The target is the bacterial Holliday junction branch migration complex subunit RuvB.

Target sequence: MELSDEGAHEVARRARGTPRIANRLLRRVRDFAEVRANGVISGSVAAQALDMLNVDAEGFDYMDRKLLLAIIDKFTGGPVGLDNLAAAIGEERETIEDVIEPFLIQQGFIQRTPRGRLATQHAYRHFGLEREE

Starting minibinder sequence: SAEDERLVRIARALIADLRRELRKPGPIPRPVIVFMRQVWFALYERSEGNPALKRALKIARKLMKRAFEKMMQ

Predicted complex (target, then binder):
């Protein structure tokens, strides 16, 4: 992997004060660059990767929004079963269960119940919505 | 194709990194696991028509689940 002087400088700047995390982040920035930028890490690619991490201190991706809004809008906040939810958003059950939901549960946006998935009040507040019962 | 093989290589590197993080003592830092998740999504977006990549992503998915479970403990 090639890391331009500008890319290396930007990573070092952003990682200031957290050396252990900086080392872990360099491998992730490399992976991002190889997928998104043909394996060259420029200052702008590194900044884009680090901006994704900064925005994703909250952790939200397009898929997170898609799942939460489906629960809220299509299923009135739940409870909704995994199969119905997968069908509604066009994703595999395992993608939802293994990659999307764990983050949202950890952040308090979704609860798993015996009757299915519920969007929490925290999820409603995140989108500026009122829970309707 | 060469692009398909490159993406598989990146997915395998992600798998190795996830296994390494799971072996370390203590919780996985949130920024690290969130960024690994973003790499997974980027590969997933490009996985259509690439069965080897889809297989690698299934392995990475299971490791991601374990990583989040470890973080939530």
């Amino acid at each position: 992997m090639e890391l331009s002087d500008e890319g290396a400088h930007e990573v070092a700047r952003r990682a200031r004060g957290t050396p252990r995390i900086a080392n872990r982040l360099l491998r992730r920035v490399r992976d991002f660059a190889e997928v998104r930028a043909n394996g060259v890490i420029s200052g702008s690619v590194a900044a884009q990767a680090l901006d994704m991490l900064n925005v994703d201190a909250e952790g939200f991706d397009y898929m997170d929004r898609k799942l939460l809004l489906a629960i809220i809008d299509k299923f009135t906040g739940g409870p909704v079963g995994l199969d119905n939810l997968a069908a509604a958003i066009g994703e595999e059950r395992e993608t939802i269960e293994d990659v999307i939901e764990p983050f949202l549960i950890q952040q308090g946006f979704i609860q798993r119940t015996p009757r299915g998935r519920l969007a929490t009040q925290h999820a409603y507040r995140h989108f500026g919505l009122e829970r309707e019962e | 194709s060469a692009e398909d093989e490159r993406l598989v290589r990146i997915a395998r590197a992600l798998i190795a990194d996830l296994r390494r993080e799971l072996r370390k003592p203590g919780p996985i830092p949130r920024p690290v696991i969130v960024f690994m998740r973003q790499v997974w999504f980027a590969l997933y977006e490009r996985s259509e028509g690439n069965p080897a990549l889809k297989r690698a992503l299934k392995i990475a998915r299971k490791l991601m689940k374990r990583a989040f479970e470890k973080m939530m403990q």

All structures and mutation effects described here are computed predictions rather than measurements.

In the first trial, binder variant Q38Y is predicted to be affinity-lowering relative to the starting design, which serves as the baseline. Q38, on binder helix 2, lies against target M52 and D61. The variant cannot be placed on the target reliably, so the contacts of the tyrosine are unknown, although its ring may be too bulky for the site. Q38 is retained.

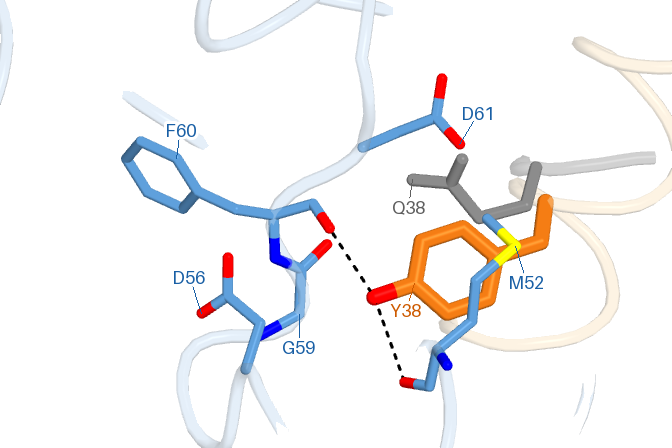
Q38Y is shown with target M52, D56, G59, F60 and D61, with the old side chain in gray, the new one in orange and target residues in blue. Throughout, dashed lines are the polar contacts of just the one model drawn; some don't hold up in repeat predictions, and the text doesn't count them.

The D17Y mutation is expected to leave the stability of the complex about unchanged. On binder helix 1, D17 forms a salt bridge with target R28 but also sits near the like-charged target D31. Tyrosine instead touches target A46, and the binder shifts, separating its F35 from target R28 and its Q38 from target M52 and D61. The new contact and the relief of repulsion may offset these losses. The baseline stays as it is.

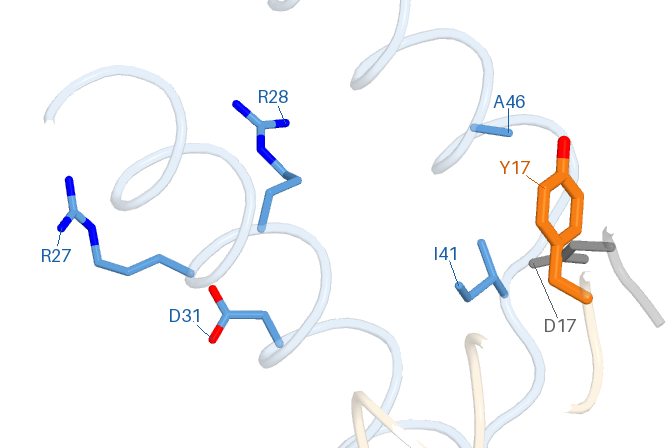
D17Y is shown with target R27, R28, D31, I41 and A46.

For V32Y, predicted binding is about the same as for the baseline. V32, on binder helix 2, only grazes target R28, whereas tyrosine rests against target R24 and R28 and hydrogen-bonds to the latter. Elsewhere, binder R37 loses its packing against target V99. The added contacts bring no evident net benefit, and the mutation is not kept.

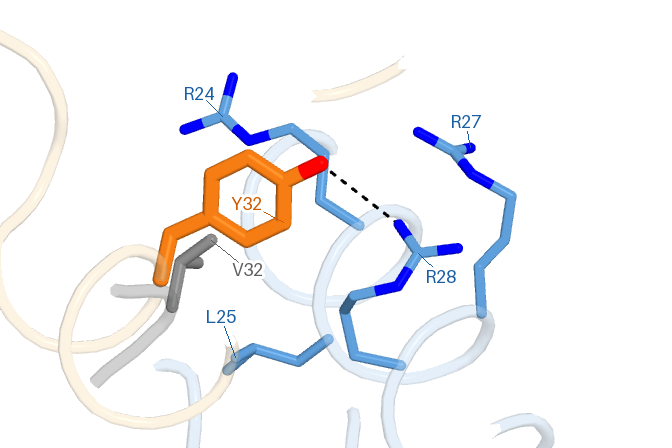
V32Y is shown with target R24, L25, R27 and R28.

In the F41L variant, the modelled interaction with the target is strengthened. F41, on binder helix 2, contacts target D61, M63, V99 and I100, of which leucine keeps D61 and V99. Packing also lapses between binder R37 and target V99 and between binder Q38 and target D61, while binder R20 approaches the like-charged target R28. These changes do not explain the gain, though a smaller hydrophobic side chain may fit more easily. F41L joins the baseline.

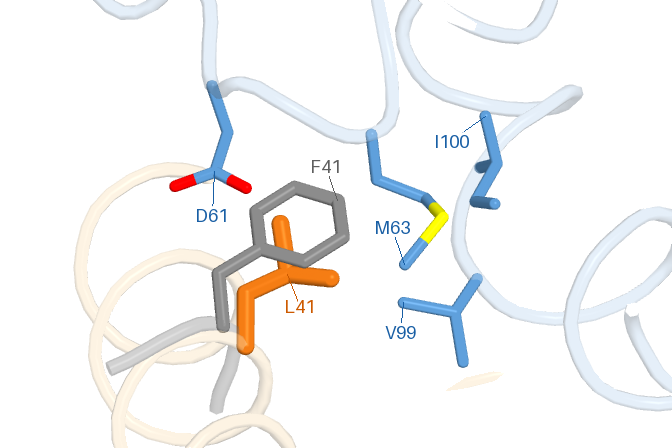
F41L is shown with target D61, M63, V99 and I100.

Variant K65Y is predicted to lower affinity. K65, on binder helix 3, both packs against target D98 and forms a salt bridge with it. Tyrosine preserves the packing but cannot pair with the negative charge, which probably accounts for the decline despite new packing between binder Y44 and target E91. Lysine stays.

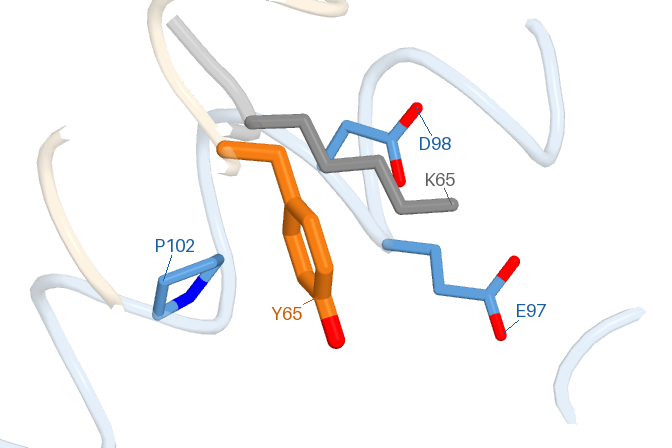
K65Y is shown with target E97, D98 and P102.

The computed outcome of V32M is a complex of about the same stability. Binder V32 makes only glancing contact with target L25 and R28, while the longer methionine reaches target R24. Binder A42 also picks up target F32, and binder R20 no longer lies near target R28. As with tyrosine, extra contact from this position appears to count for little, and the baseline keeps valine.

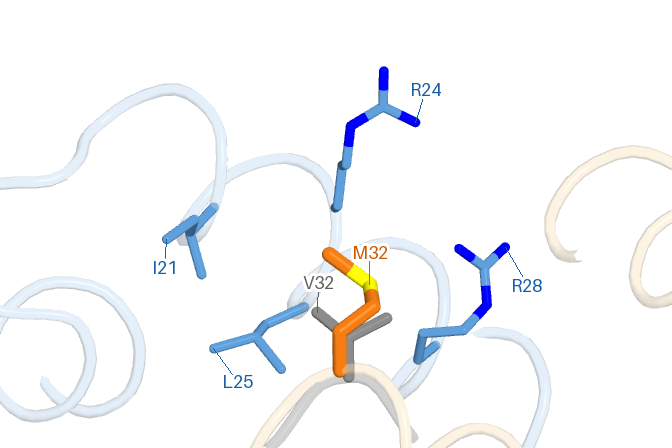
V32M is shown with target I21, R24, L25 and R28.

For Y44E, predicted binding is greatly weakened relative to the baseline. Y44, on binder helix 2, lies against target M63 and T95 and hydrogen-bonds to target E91. No dependable bound structure emerges for the variant. A plausible cause is that glutamate both removes the aromatic packing and brings a negative charge to an acidic patch. The mutation is dropped.

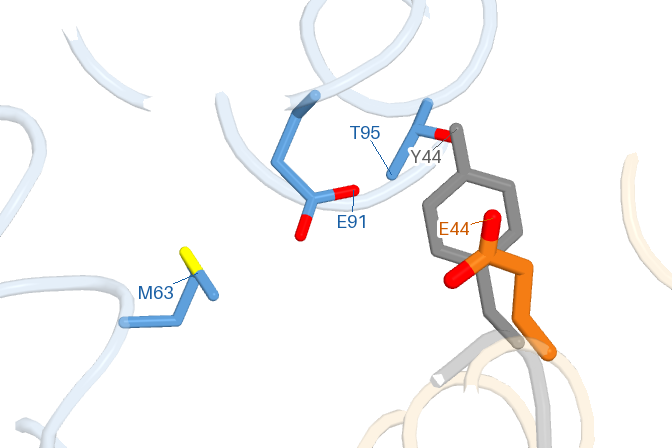
Y44E is shown with target M63, E91 and T95.

In the F68S variant, the modelled interaction is much weaker. F68, on binder helix 3, covers target P102 and F103, a nonpolar surface well suited to an aromatic ring. The variant's position on the target is uncertain, but a small, polar serine would presumably leave that surface uncovered. F68 is retained.

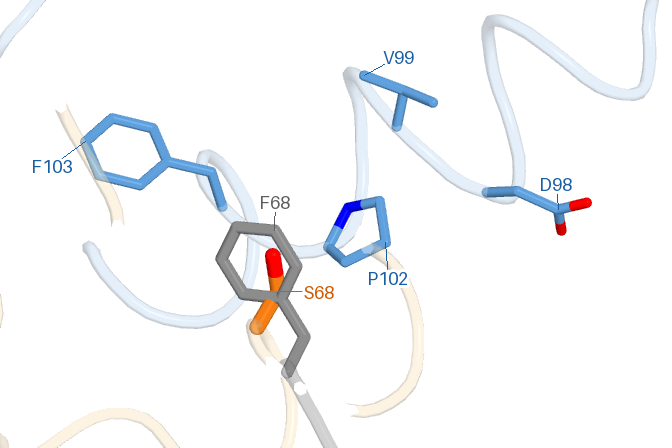
F68S is shown with target D98, V99, P102 and F103.

Variant W40F is predicted to enhance affinity. W40, on binder helix 2, touches target T95 and V99, and phenylalanine keeps only the V99 contact. Its binder neighbours gain packing, however: Q38 against target D61, L41 against target I100 and Y44 against target E91. The smaller ring may let the helix settle more closely while still covering the target's valine. W40F is carried forward, making F41L/W40F the baseline.

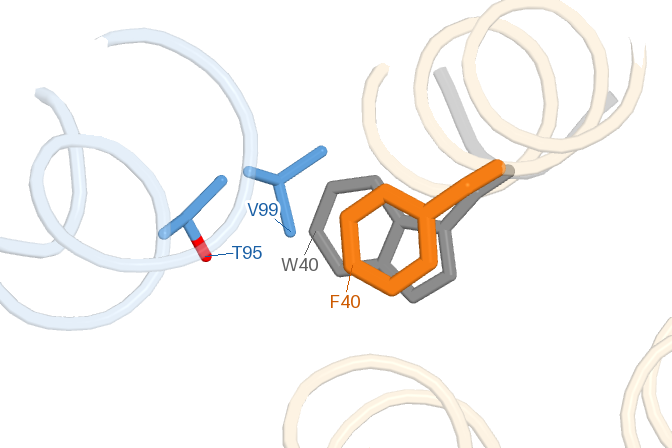
W40F is shown with target T95 and V99.

The F68R mutation is expected to destabilize the complex. Arginine maintains the contact that binder F68 makes with target P102, but not the one with target F103. The binder shifts, and its R30 gains a hydrogen bond to target Q106, while its Q38, M64 and K65 stop packing against target D61, V99 and D98, respectively. A flexible, charged side chain seems a poor substitute for the ring on this nonpolar patch, and the baseline is unchanged.

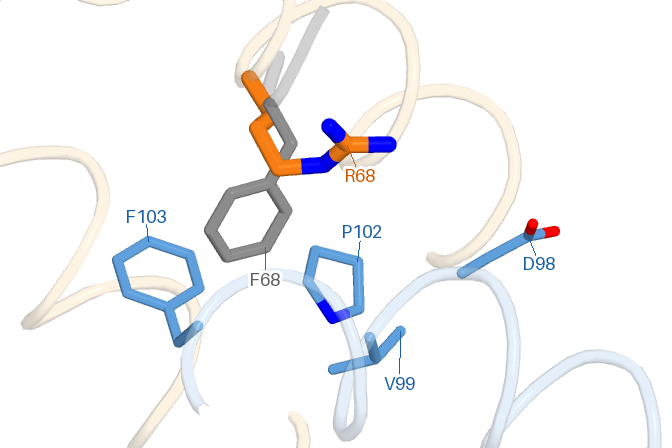
F68R is shown with target D98, V99, P102 and F103.

For Y44S, computed binding is weaker than for the baseline. Binder Y44 now packs against target M63, E91, E92 and T95, with hydrogen bonds to E91 and the backbone of E92. Serine scarcely reaches target E91, and binder E45 loses both its packing with target M63 and its proximity to the like-charged target D61. A hydroxyl apparently does little here without the ring's reach and surface. Y44 stays.

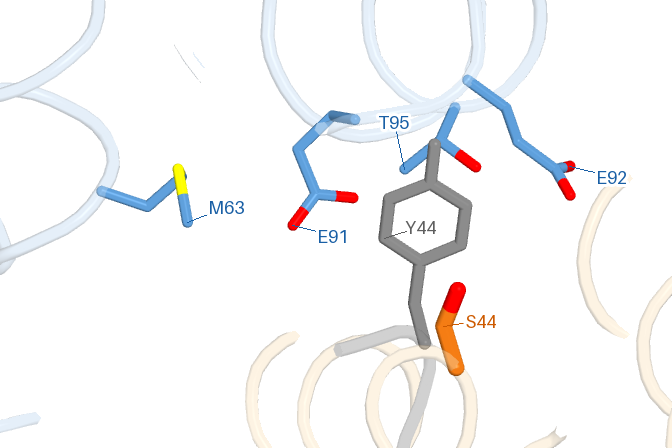
Y44S is shown with target M63, E91, E92 and T95.

In the Y44R variant, the predicted interaction is weakened. Arginine forms salt bridges with target E91 and E92 but gives up the tyrosine's packing and backbone hydrogen bond, and binder E45 changes as it does with serine. Together, the substitutions at this position suggest that the shape of tyrosine is worth more than a complementary charge. The mutation is not adopted.

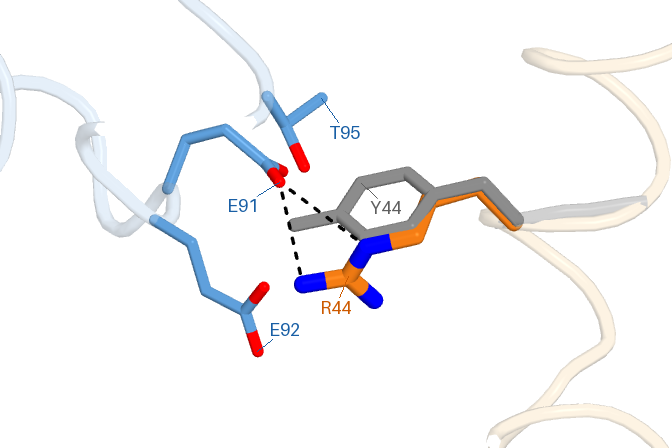
Y44R is shown with target E91, E92 and T95, with the old binder superimposed on the new pose.

Variant F40V is predicted to lower affinity sharply. Binder F40 rests on target V99, and the valine variant has no reliable placement from which to read new contacts. Because phenylalanine outperforms both tryptophan and valine, the site seems to favor an intermediate size. Valine's lower helix propensity may also contribute. The baseline keeps F40.

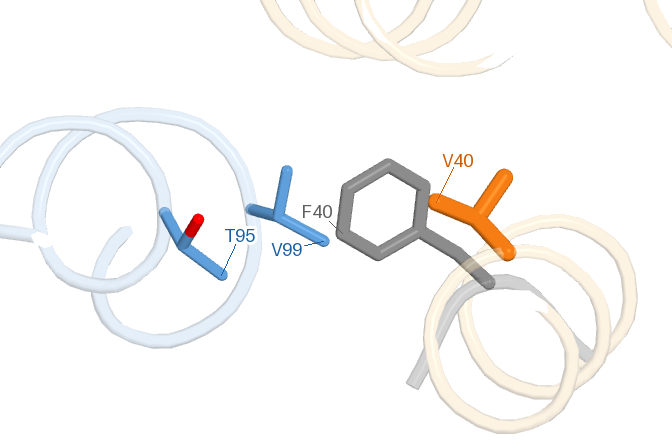
F40V is shown with target T95 and V99.

The computed outcome of L41N is a strongly destabilized complex. In the baseline, binder L41 sits against target V99 and I100, while the variant's binding geometry is unresolved. Asparagine is close to leucine in size, so the likely problem is a polar amide facing two hydrophobic side chains. Leucine is retained.

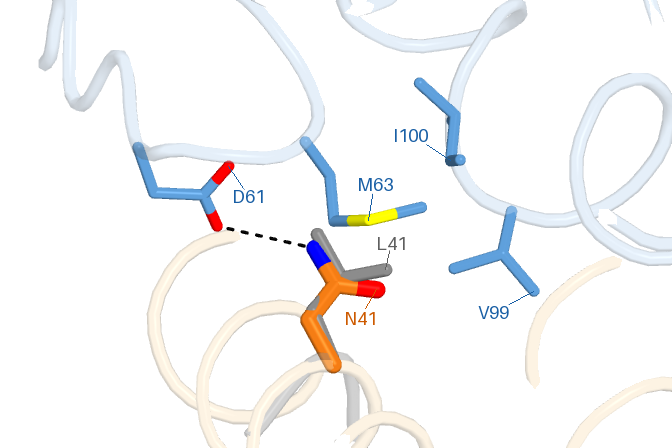
L41N is shown with target D61, M63, V99 and I100.

For R37I, predicted binding falls far below that of the baseline. R37, on binder helix 2, forms a salt bridge with target D64, hydrogen-bonds to the target backbone at V99 and I100, and lies against target F103. The variant cannot be positioned with confidence. Isoleucine has neither the charge nor the side-chain hydrogen-bond donors for this network, which probably explains the loss. R37 stays.

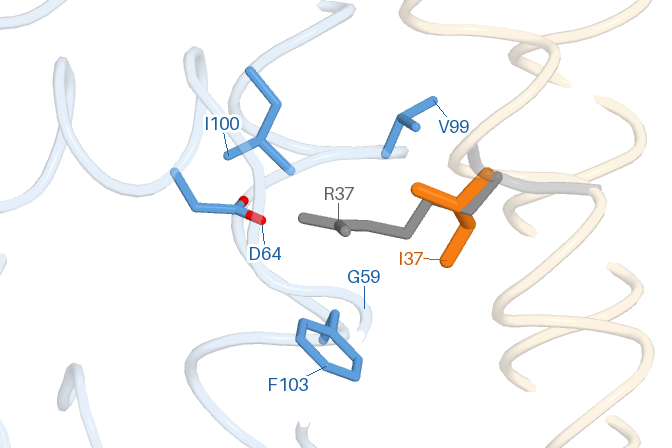
R37I is shown with target G59, D64, V99, I100 and F103, with the variant superimposed on the earlier design's pose.

In the I33Y variant, the modelled interaction is greatly strengthened. I33, on binder helix 2, has no consistent contact with the target, whereas tyrosine reaches target F103. Binder L41 and R46 gain packing against target M63 and V35, respectively. Binder F68 exchanges target F103 for target Q106, which binder M71 no longer touches. The gain plausibly comes from giving an idle position an aromatic partner, together with these adjustments. I33Y joins the baseline.

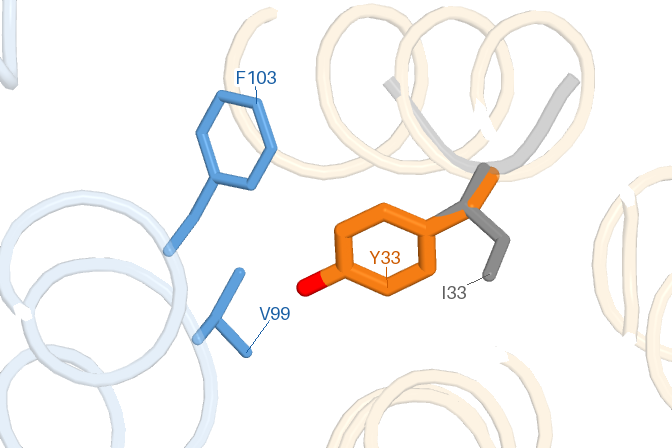
I33Y is shown with target V99 and F103.

Variant F68N is predicted to be affinity-lowering. Binder F68 contacts target P102 and Q106, and asparagine keeps P102 while adding a hydrogen bond to the backbone of target V99. Binder R30 leaves target Q107 to engage target G59 and D64, and binder Y33 and V34 both lose target F103. The new polar contacts apparently do not make up for the lost packing, and the mutation is not kept.

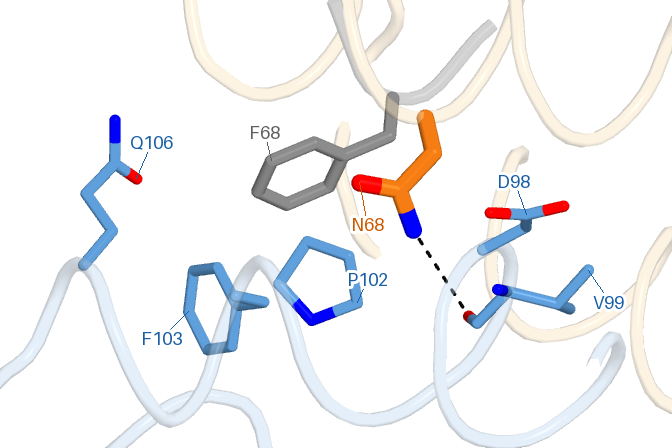
F68N is shown with target D98, V99, P102, F103 and Q106.

The best design of the series is I33Y/W40F/F41L, which has a confidently modelled interface and is predicted to bind far better than the starting design.

Final sequence: SAEDERLVRIARALIADLRRELRKPGPIPRPVYVFMRQVFLALYERSEGNPALKRALKIARKLMKRAFEKMMQ

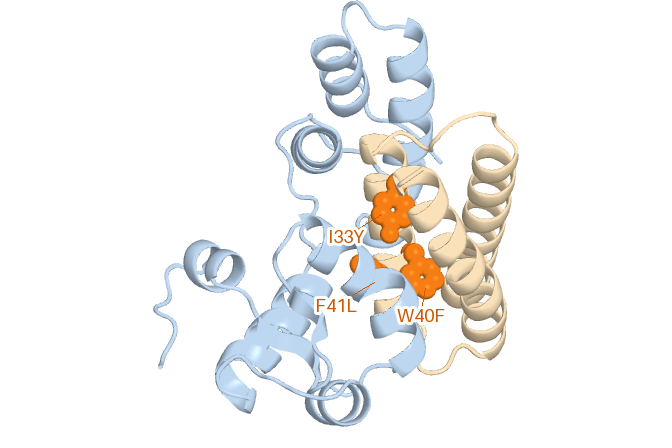
The whole final complex is shown with the target in pale blue, the binder in pale orange and the side chains changed by I33Y/W40F/F41L as orange spheres.

Overall, the predictions favor a binder whose helix 2 fits closely against the hydrophobic target residues V99, I100 and F103 and pairs with the acidic residues around them. On that helix, they favor tyrosine at 33 against target F103, arginine at 37 for target D64 and the nearby backbone, and tyrosine at 44 to combine packing with hydrogen bonds at target E91 and E92. Binder positions 40 and 41 do best with the hydrophobic residues phenylalanine and leucine, respectively, and position 38 prefers glutamine to tyrosine. On helix 3, the predictions favor phenylalanine at 68 over target P102 and lysine at 65 beside target D98. Binder F35 also packs broadly against target R28, V29, F32, A49 and L53, although no trial tests it.

The changes to avoid in the binder, by the same predictions, are bulkier rings at 38, 40 or 41, a short side chain at 40, a polar one at 41, loss of the positive charge at 37 or 65, and polar or charged replacements for the rings at 44 and 68. The substitutions tried at binder positions 17 and 32 make little difference, so a new contact alone is no assurance of stronger predicted binding.